A nanobody against an archaeal alanine–tRNA ligase

The surface covered by this nanobody consisted of an exposed beta strand and the helix lying beside it. The strand offered backbone groups for hydrogen bonding, while strand and helix together presented a mixture of greasy and polar side chains. The target was alanine–tRNA ligase from Candidatus Bathyarchaeota, and the sequence used may represent a single domain of the enzyme.

Target sequence: MIQTANEAIKQNESTVTIFFGSNKKIANIVVMAGNTAVKKGVNAVEIVKKVAPIIGGGGGGKINFAQGGGPKPQNLQEAIRKAKELIKIQLEK

Starting nanobody: QVQLQESGGGLVQTGGSLRLSCKASGRLFSRADMAWSRQAPGKQREFVASIGSNGGKTYYSGSVKGRFTVSRDNAKETVYLQMNDLKPEDSAVYYCAALISVEVFGVRIIEEYWGRGTQVTVSS

In silico complex, binder last:
């Protein structure tokens, strides 16, 4: 998971990559943002802190890299929708 | 909601064959790249094989190339791993995974789903 997102950032500094992973018991989120995306207003830790509670957990990190997880994979689609909304708001600033 | 269920594992002698199946539930199968990974005790999970959603392009790790074949049956929403000429080092829990990638507003969103795994044991 994390290694794939790192490879995407190596290819494009303007890229924001959000990984959502799940199995039957747990869900995870990883947000990675290239330097240009951060300069445009993307804040990875803000996204994770607002999204991870939706899957019943928490998370943290830095402005360019954050991760979290929780025990409610059934809420993953809601978490994905919220992450999309937050990034759109961040990029419009 | 996506769930993946692997089956077909078991005990087999060196040189033998097994066919693993992975049934996907939910509406993701036609959009997903499907993959097999494996994890032996004390080792990191490693890539085995994958098959794409569009065109069915396959990829294999070097350790299984020529011995394993991945395929998919979209009507049955199932991916298969045919394992021939099995060796003791192929013993592992084999996991099915589904990967969906989309871009929205210049943002790449990757969804990765995993099954519970099925045990393959190859005896000497």
């Amino acid at each position: 998971m994390i290694q794939t997102a790192n490879e995407a950032i190596k290819q494009n500094e303007s890229t924001v990559t959000i990984f959502f992973g799940s199995n039957k018991k747990i869900a995870n989120i990883v947000v990675m943002a290239g330097n240009t995306a951060v300069k445009k207003g993307v804040n990875a830790v803000e996204i994770v802190k607002k999204v991870a509670p939706i899957i019943g957990g928490g998370g943290g990190g830095k402005i360019n890299f954050a991760q979290g997880g929780g025990p409610k994979p059934q809420n993953l689609q809601e978490a994905i929708r919220k992450a999309k909304e937050l990034i759109k708001i961040q990029l419009e600033k | 909601q996506v769930q993946l269920q692997e089956s077909g594992g078991g005990l087999v002698q060196t040189g033998g064959s097994l066919r693993l199946s992975c049934k996907a539930s939910g509406r993701l199968f036609s959009r997903a790249d499907m993959a097999w990974s494996r994890q032996a005790p004390g080792k990191q999970r490693e890539f085995v094989a994958s098959i794409g959603s569009n065109g069915g392009k396959t990829y294999y790790s070097g350790s299984v190339k020529g011995r394993f074949t991945v395929s998919r049956d979209n009507a049955k929403e199932t991916v298969y791993l045919q394992m021939n000429d099995l060796k003791p080092e192929d013993s592992a829990v084999y996991y099915c995974a589904a990967l969906i990638s989309v871009e929205v507003f210049g943002v790449r969103i990757i969804e990765e789903y995993w099954g519970r795994g099925t045990q393959v044991t190859v005896s000497s």

All the structures and binding outcomes described here came from computation, and none was measured. Residues are numbered sequentially along each chain, without an antibody numbering scheme.

In the starting model, the nanobody's CDR3 loop ran along the target strand. Binder residues Arg108, Ile110, Glu112 and the framework's Trp114 formed a ladder of backbone hydrogen bonds with target Val16, Ile18, Phe20 and Ser22. Between them, binder Ile109, Glu111 and Tyr113 faced the helix, as did Val107. At each step a script made one or more swaps in the parent, meaning the best design up to that point, and the result was compared with that parent.

Step 1 changed Ser53 to Arg in the binder's CDR2, and the swap was predicted to be neutral. Neither the small serine nor the long, positively charged arginine made lasting contact with the target, so the added charge had no evident partner. The starting design remained the parent.

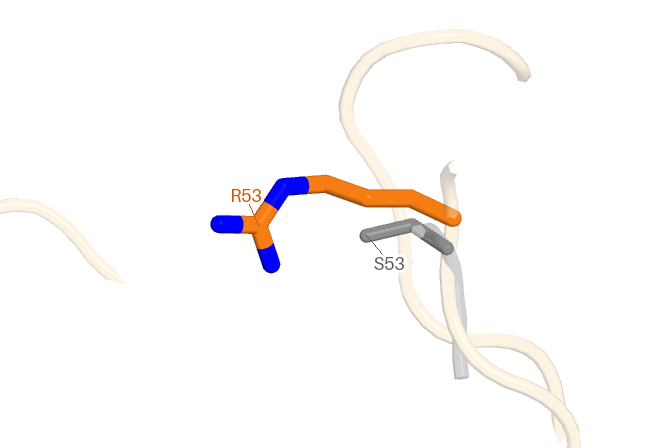
Ser53 to Arg, with no target residue near enough to draw; in the close-ups, old side chains are gray, new ones orange and target residues blue. Here and below, any dashes link polar atoms that lie close in one sampled model; a bond that most other predictions lack is treated as absent in the text.

Step 2, Glu112 to Asp in CDR3, was disfavored by the calculation. The glutamate's backbone had paired with target Phe20 and Ser22. The aspartate paired with Ile18 and Phe20 instead and leaned on Phe19, a slip of two residues along the target strand. Binder Val104 and Phe105 found contacts around target Lys88, Leu91 and Glu92, but binder Ile109 left Phe20, Val107 left Ile87, and Arg108 lost its bond to Ile18. Keeping the negative charge was apparently not enough to hold the alignment, and the swap was dropped.

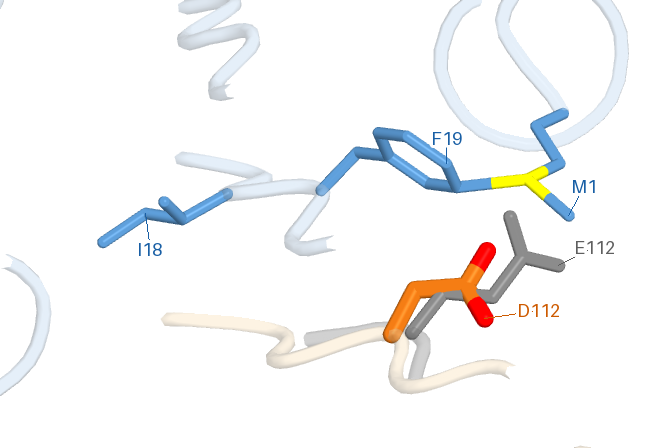
Glu112 to Asp near target Met1, Ile18 and Phe19, with the earlier binder superimposed on the new pose.

In step 3, Asn54 to Asp left predicted affinity about where it was. This CDR2 position had no consistent contact with the target as either an amide or an acid, which probably explains the indifference. The parent was retained.

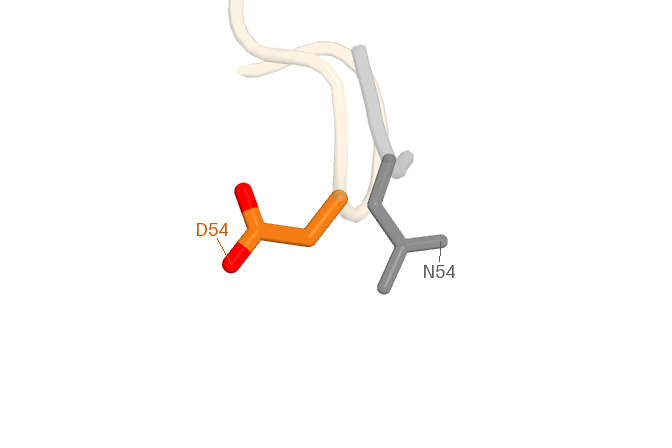
Ile-free view aside, Asn54 to Asp is shown with no target residue near enough to draw.

Step 4 replaced Ile109 with Asp, and the modelled interface deteriorated sharply. The isoleucine had rested against target Phe20 and the side chain of Lys84, between strand and helix. With aspartate there, the calculation could not place the binder reliably. A nearby lysine might seem to invite an acid, but much of a lysine side chain is hydrocarbon, and burying a carboxylate beside a phenyl ring is costly. Ile109 stayed.

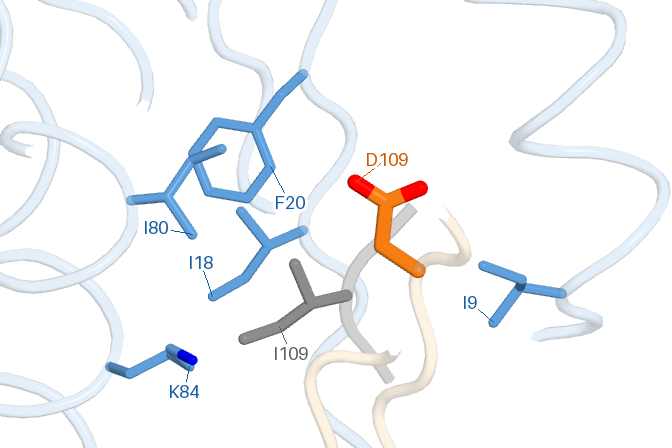
Ile109 to Asp among target Ile9, Ile18, Phe20, Ile80 and Lys84.

Step 5 combined Gly106 to Ala, Arg108 to Asn, Ile110 to Gly and Tyr113 to Gln, a set predicted to be severely damaging. No trustworthy binding arrangement emerged. In the parent, Gly106 only grazed target Val16, Arg108 and Ile110 were rungs of the backbone ladder, Ile110 also covered target Phe19, and Tyr113 reached Leu76 and Gln77. Glycine and asparagine are generally poor strand formers, so the ladder may have suffered along with the side-chain packing. No single swap could be blamed, and all were discarded.

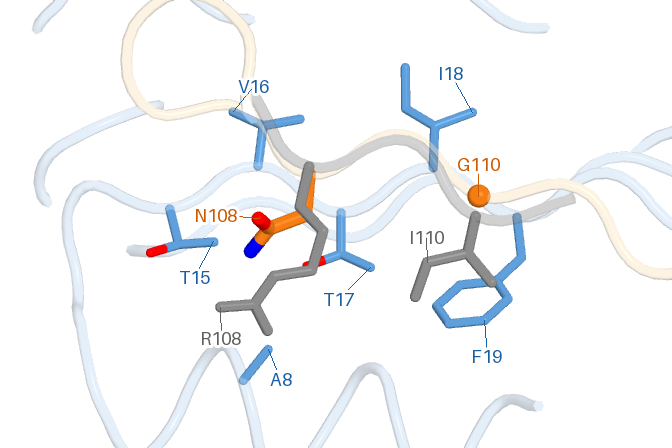
Arg108 to Asn and Ile110 to Gly beside target Ala8 and the stretch from Thr15 to Phe19.

Step 6 tried Gly106 to Ala, Arg108 to Tyr, Ile109 to Leu and Glu111 to Asn. The calculation strongly disfavored the combination and again gave no dependable placement. Besides altering the ladder residue Arg108, the set reshaped the side chain against target Phe20 and Lys84 and shortened Glu111, which had lain against target Ile80. Gly106 to Ala was shared with the previous step, but other swaps accompanied it both times, so its role stayed unknown. The parent did not change.

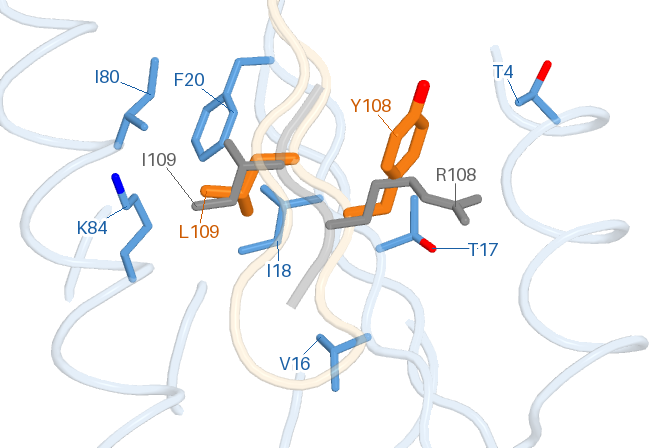
Arg108 to Tyr and Ile109 to Leu near target Thr4, Val16, Thr17, Ile18, Phe20, Ile80 and Lys84.

Step 7 brought together Gly52 to Ser and Ser53 to Arg in CDR2 with Val102 to Thr and Phe105 to Val in CDR3, and the group was predicted to be beneficial. None of the new residues touched the target consistently. Of the old ones, only Phe105 had even brushed it, at Leu91, and binder Val107 now lost its contact with target Val16. The contacts therefore did not explain the gain. An effect on loop shape is possible, but no individual swap earned the credit, and Ser53 to Arg had been neutral alone. All four were carried forward in a new parent.

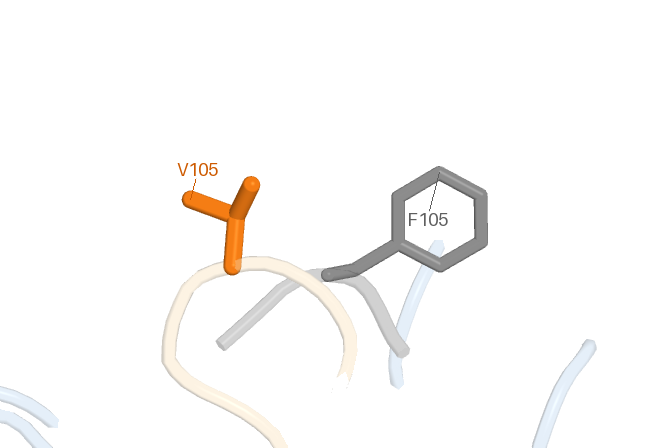
Phe105 to Val, with the earlier binder superimposed on the new pose and no target residue near enough to draw.

Step 8 made the Ile109 to Asp swap in this new parent, and predicted affinity was far lower. As before, the isoleucine had sat against target Phe20 and Lys84, and the aspartate version could not be docked with any certainty. Seeing this in two backgrounds strengthened the inference that the site suits a hydrocarbon side chain. The swap was rejected.

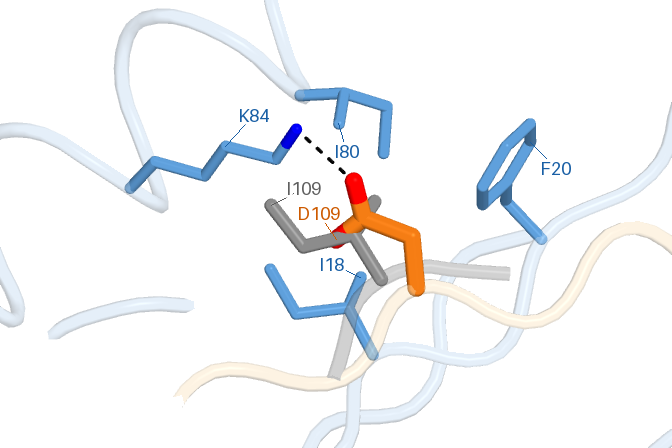
Ile109 to Asp among target Ile18, Phe20, Ile80 and Lys84.

Step 9, Tyr113 to Asn, was predicted to be highly deleterious. The tyrosine had done two jobs on the target helix, lying against Leu76 and hydrogen bonding to Gln77. The shorter asparagine did neither and bonded to Ser22 on the target strand, while binder Glu111 picked up a contact with Leu76. Those replacements seem to have been a poor trade for a large ring with a polar tip, and Tyr113 was kept.

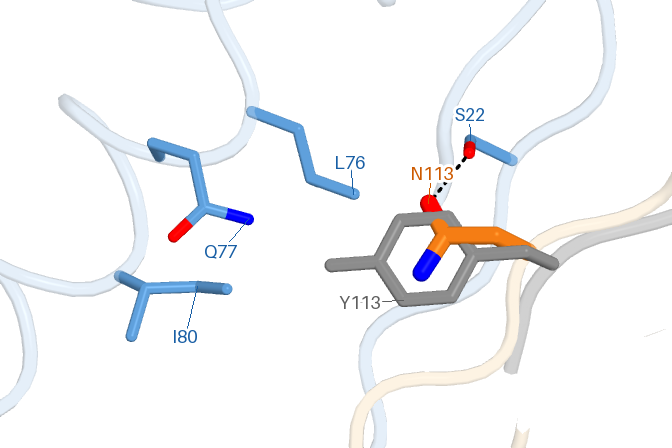
Tyr113 to Asn near target Ser22, Leu76, Gln77 and Ile80.

With Gly106 to Ile, Ile109 to Met, Glu112 to Ser and Tyr113 to Phe in step 10, the modelled interface deteriorated greatly. The binder shifted, and one end of the loop gained contacts. Ile106 kept the backbone bond to target Val16 that glycine made in this parent and added packing against Ala37 and Leu91, while Met109 reached Ile18 as well as Phe20 and Lys84.

The other end came loose. Ser112 still bonded to target Phe20, but lacked the glutamate's contacts with Met1 and Phe19 and its bonds to Thr4 and Ser22. Phe113, with no hydroxyl, made no lasting contact, and binder Trp114 lost its backbone bond to Ser22. Extra greasy contact at one end apparently did not make up for fraying at the other, though the swaps could not be judged separately. None was kept.

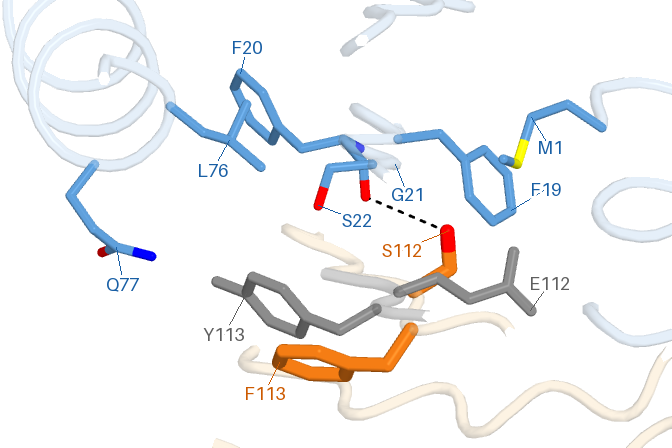
Glu112 to Ser and Tyr113 to Phe near target Met1, Phe19 through Ser22, Leu76 and Gln77.

Step 11 changed Glu112 to Gln, and predicted affinity was lower. Glutamine has nearly the shape of glutamate without the charge, yet it slipped as aspartate had, pairing with target Ile18 and Phe20 and lying against Thr17 and Phe19. Binder Val104 and Val105 gained contacts around target Leu91, while Gly106 and Arg108 lost backbone bonds and Val107 left Ile87. Length alone did not appear sufficient either, so the parent stood.

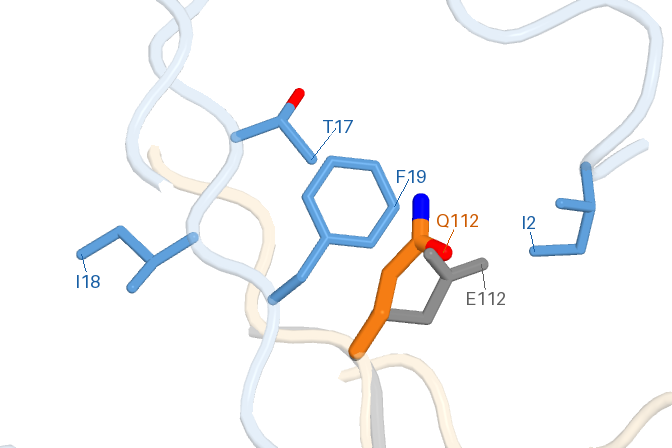
Glu112 to Gln near target Ile2, Thr17, Ile18 and Phe19, with the earlier binder superimposed on the new pose.

In step 12, Leu28 to Ile in CDR1 was favored by the calculation. Neither isomer made sustained contact with the target. The new contact appeared elsewhere, between the binder's Gln1 and target Gln74. Branching closer to the backbone might have adjusted CDR1 and the neighboring start of the chain, but that link is only an inference. The design with Ile28 became the parent.

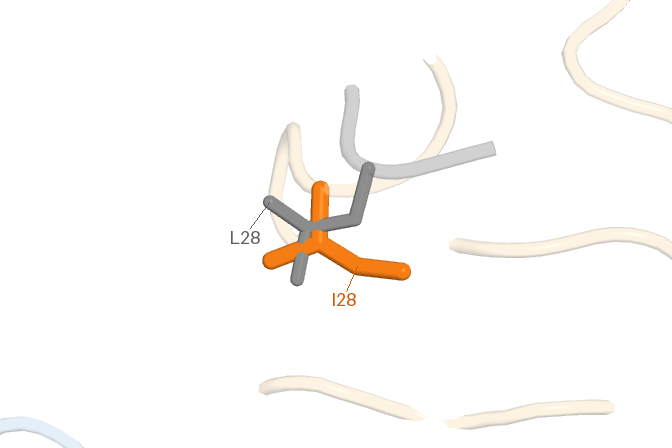
Leu28 to Ile, with no target residue near enough to draw.

Step 13 exchanged Glu112 for Trp and was predicted to be very damaging. The large ring touched target Thr4, Thr17 and Phe19, where the glutamate in this parent touched Phe19, but the backbone once more slid from Phe20 and Ser22 to Ile18 and Phe20. The loop's valines gained contacts at target Lys88 and Leu91. Meanwhile binder Gly106 and Arg108 lost backbone bonds, and Gln1 parted from Gln74. More side-chain contact did not seem to compensate for the changed alignment, and the swap was dropped.

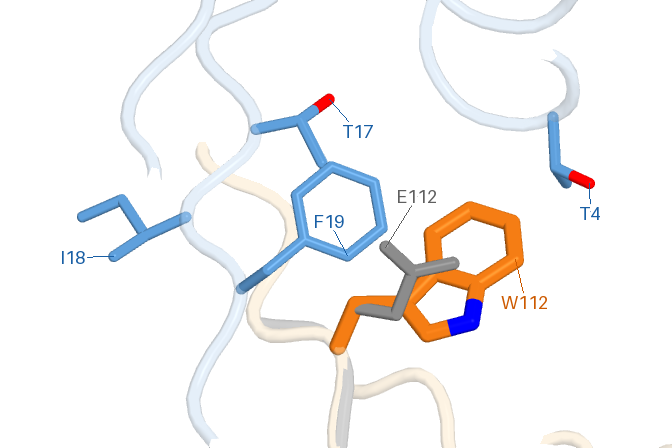
Glu112 to Trp near target Thr4, Thr17, Ile18 and Phe19, with the earlier binder superimposed on the new pose.

For step 14, Ile109 to Val, predicted affinity fell a long way. Valine is just one methylene smaller and equally suited to a strand, but in the shifted complex it met target Ile87 instead of Phe20 and Lys84. Binder Arg116 also lost its contact with target Lys24. Being hydrophobic was evidently insufficient, and the position probably needed isoleucine's reach and shape as well. The parent kept its isoleucine.

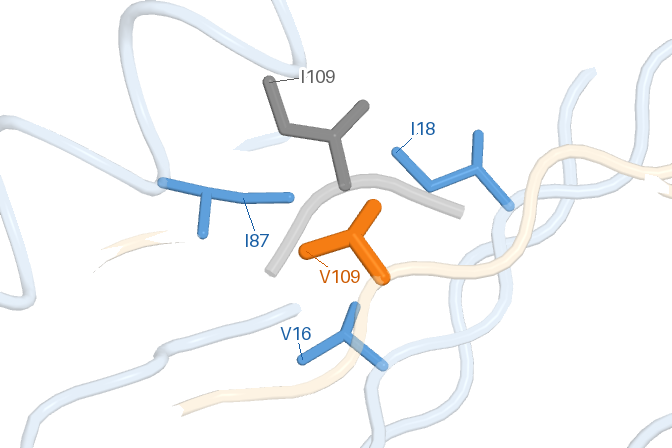
Ile109 to Val near target Val16, Ile18 and Ile87, with the earlier binder superimposed on the new pose.

Step 15 returned to Glu112 to Gln, now alongside Ile28, and the calculation disfavored it heavily, by a wider margin than in step 11. The backbone again paired with target Ile18 and Phe20, and the loop's valines again settled near Lys88 and Leu91. Binder Gly106 lost its bond to Val16, and Tyr113 lost both Leu76 and Gln77, which may have contributed to the larger penalty. Glutamate was retained, although the contacts did not reveal why it held the alignment when aspartate, glutamine and tryptophan did not.

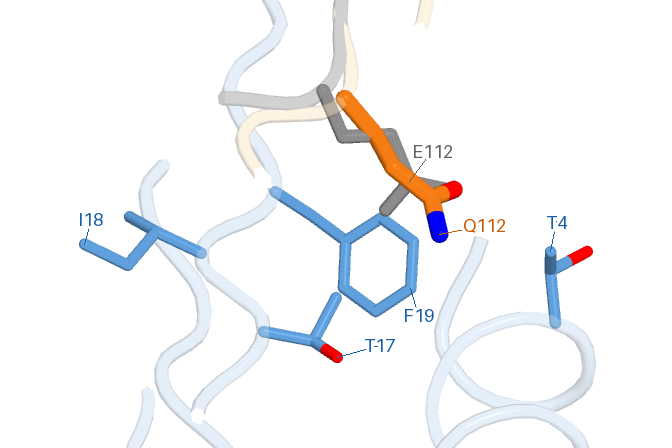
Glu112 to Gln near target Thr4, Thr17, Ile18 and Phe19, with the earlier binder superimposed on the new pose.

Step 16 grouped Leu99 to Thr, Val105 to Arg, Arg108 to Lys and Ile110 to Leu, and together they were predicted to be strongly deleterious. Position 99 stayed clear of the target, while Arg105 gained contacts with target Lys40, Leu91 and Glu92. The ladder, however, slid by two residues. Lys108 paired with target Ser14 and Val16 instead of Val16 and Ile18, and Leu110 with Val16 and Ile18 instead of Ile18 and Phe20, giving up Phe19 for Thr15 and Thr17. Binder Ile109, though unchanged, lost Phe20 and Lys84. The slip plausibly outweighed the new contacts, but its cause could not be assigned to one swap. The set was discarded.

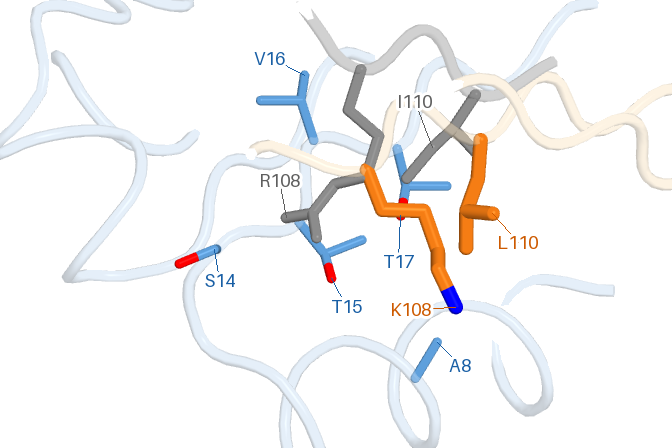
Ile110 to Leu and Arg108 to Lys near target Ala8 and Ser14 through Thr17, with the earlier binder superimposed on the new pose.

Step 17 put Asn54 to Asp into the current parent, where it was predicted to be tolerated, with no clear gain. The position still had no regular contact with the target, even with arginine now beside it at binder position 53. The parent was unchanged.

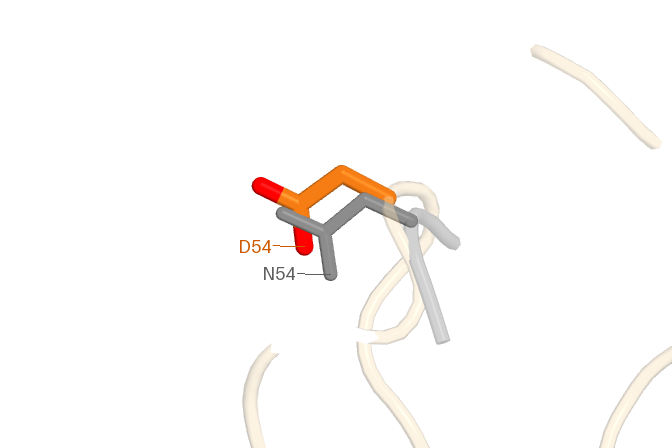
Asn54 to Asp, with no target residue near enough to draw.

The best design overall was the one from step 12, carrying Leu28 to Ile, Gly52 to Ser, Ser53 to Arg, Val102 to Thr and Phe105 to Val. The calculation favored it far above the starting nanobody and modelled its interface with confidence.

Final nanobody: QVQLQESGGGLVQTGGSLRLSCKASGRIFSRADMAWSRQAPGKQREFVASISRNGGKTYYSGSVKGRFTVSRDNAKETVYLQMNDLKPEDSAVYYCAALISTEVVGVRIIEEYWGRGTQVTVSS

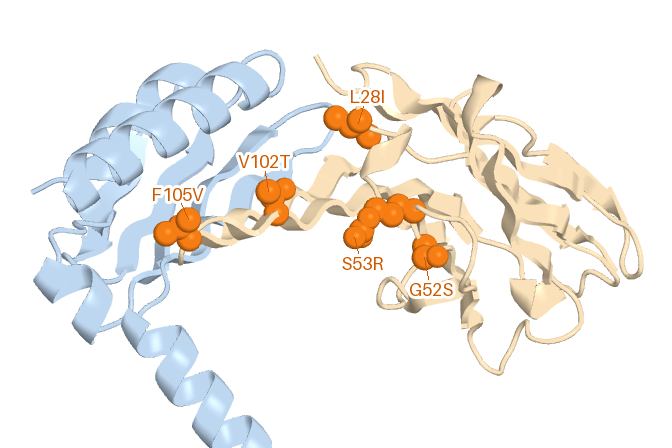
The whole final complex, with the target in pale blue, the binder in pale orange and side chains that differ from the start as orange spheres.

The predictions favored a binder that extends the target's sheet in one particular alignment, with the backbones of binder positions 106, 108, 110, 112 and 114 pairing along target Val16, Ile18, Phe20 and Ser22. On the helix side, they favored isoleucine at 109 against target Phe20 and Lys84, and tyrosine at 113, with a ring for Leu76 and a hydroxyl for Gln77. At 112, glutamate was preferred to every replacement tried. Binder Val107 on target Ile87, Ile110 on Phe19, Arg108 on Thr17 and Glu111 on Ile80 completed the core, although their side chains were never tested individually.

The calculations argued against an acid or a smaller side chain at 109, a short polar residue at 113, and changes that slide the strand, even when these win new contacts near target Leu91. The predicted gains came from positions that made no lasting contact with the target in the final design, so the models favored preserving the paired strand and varying the loops around it.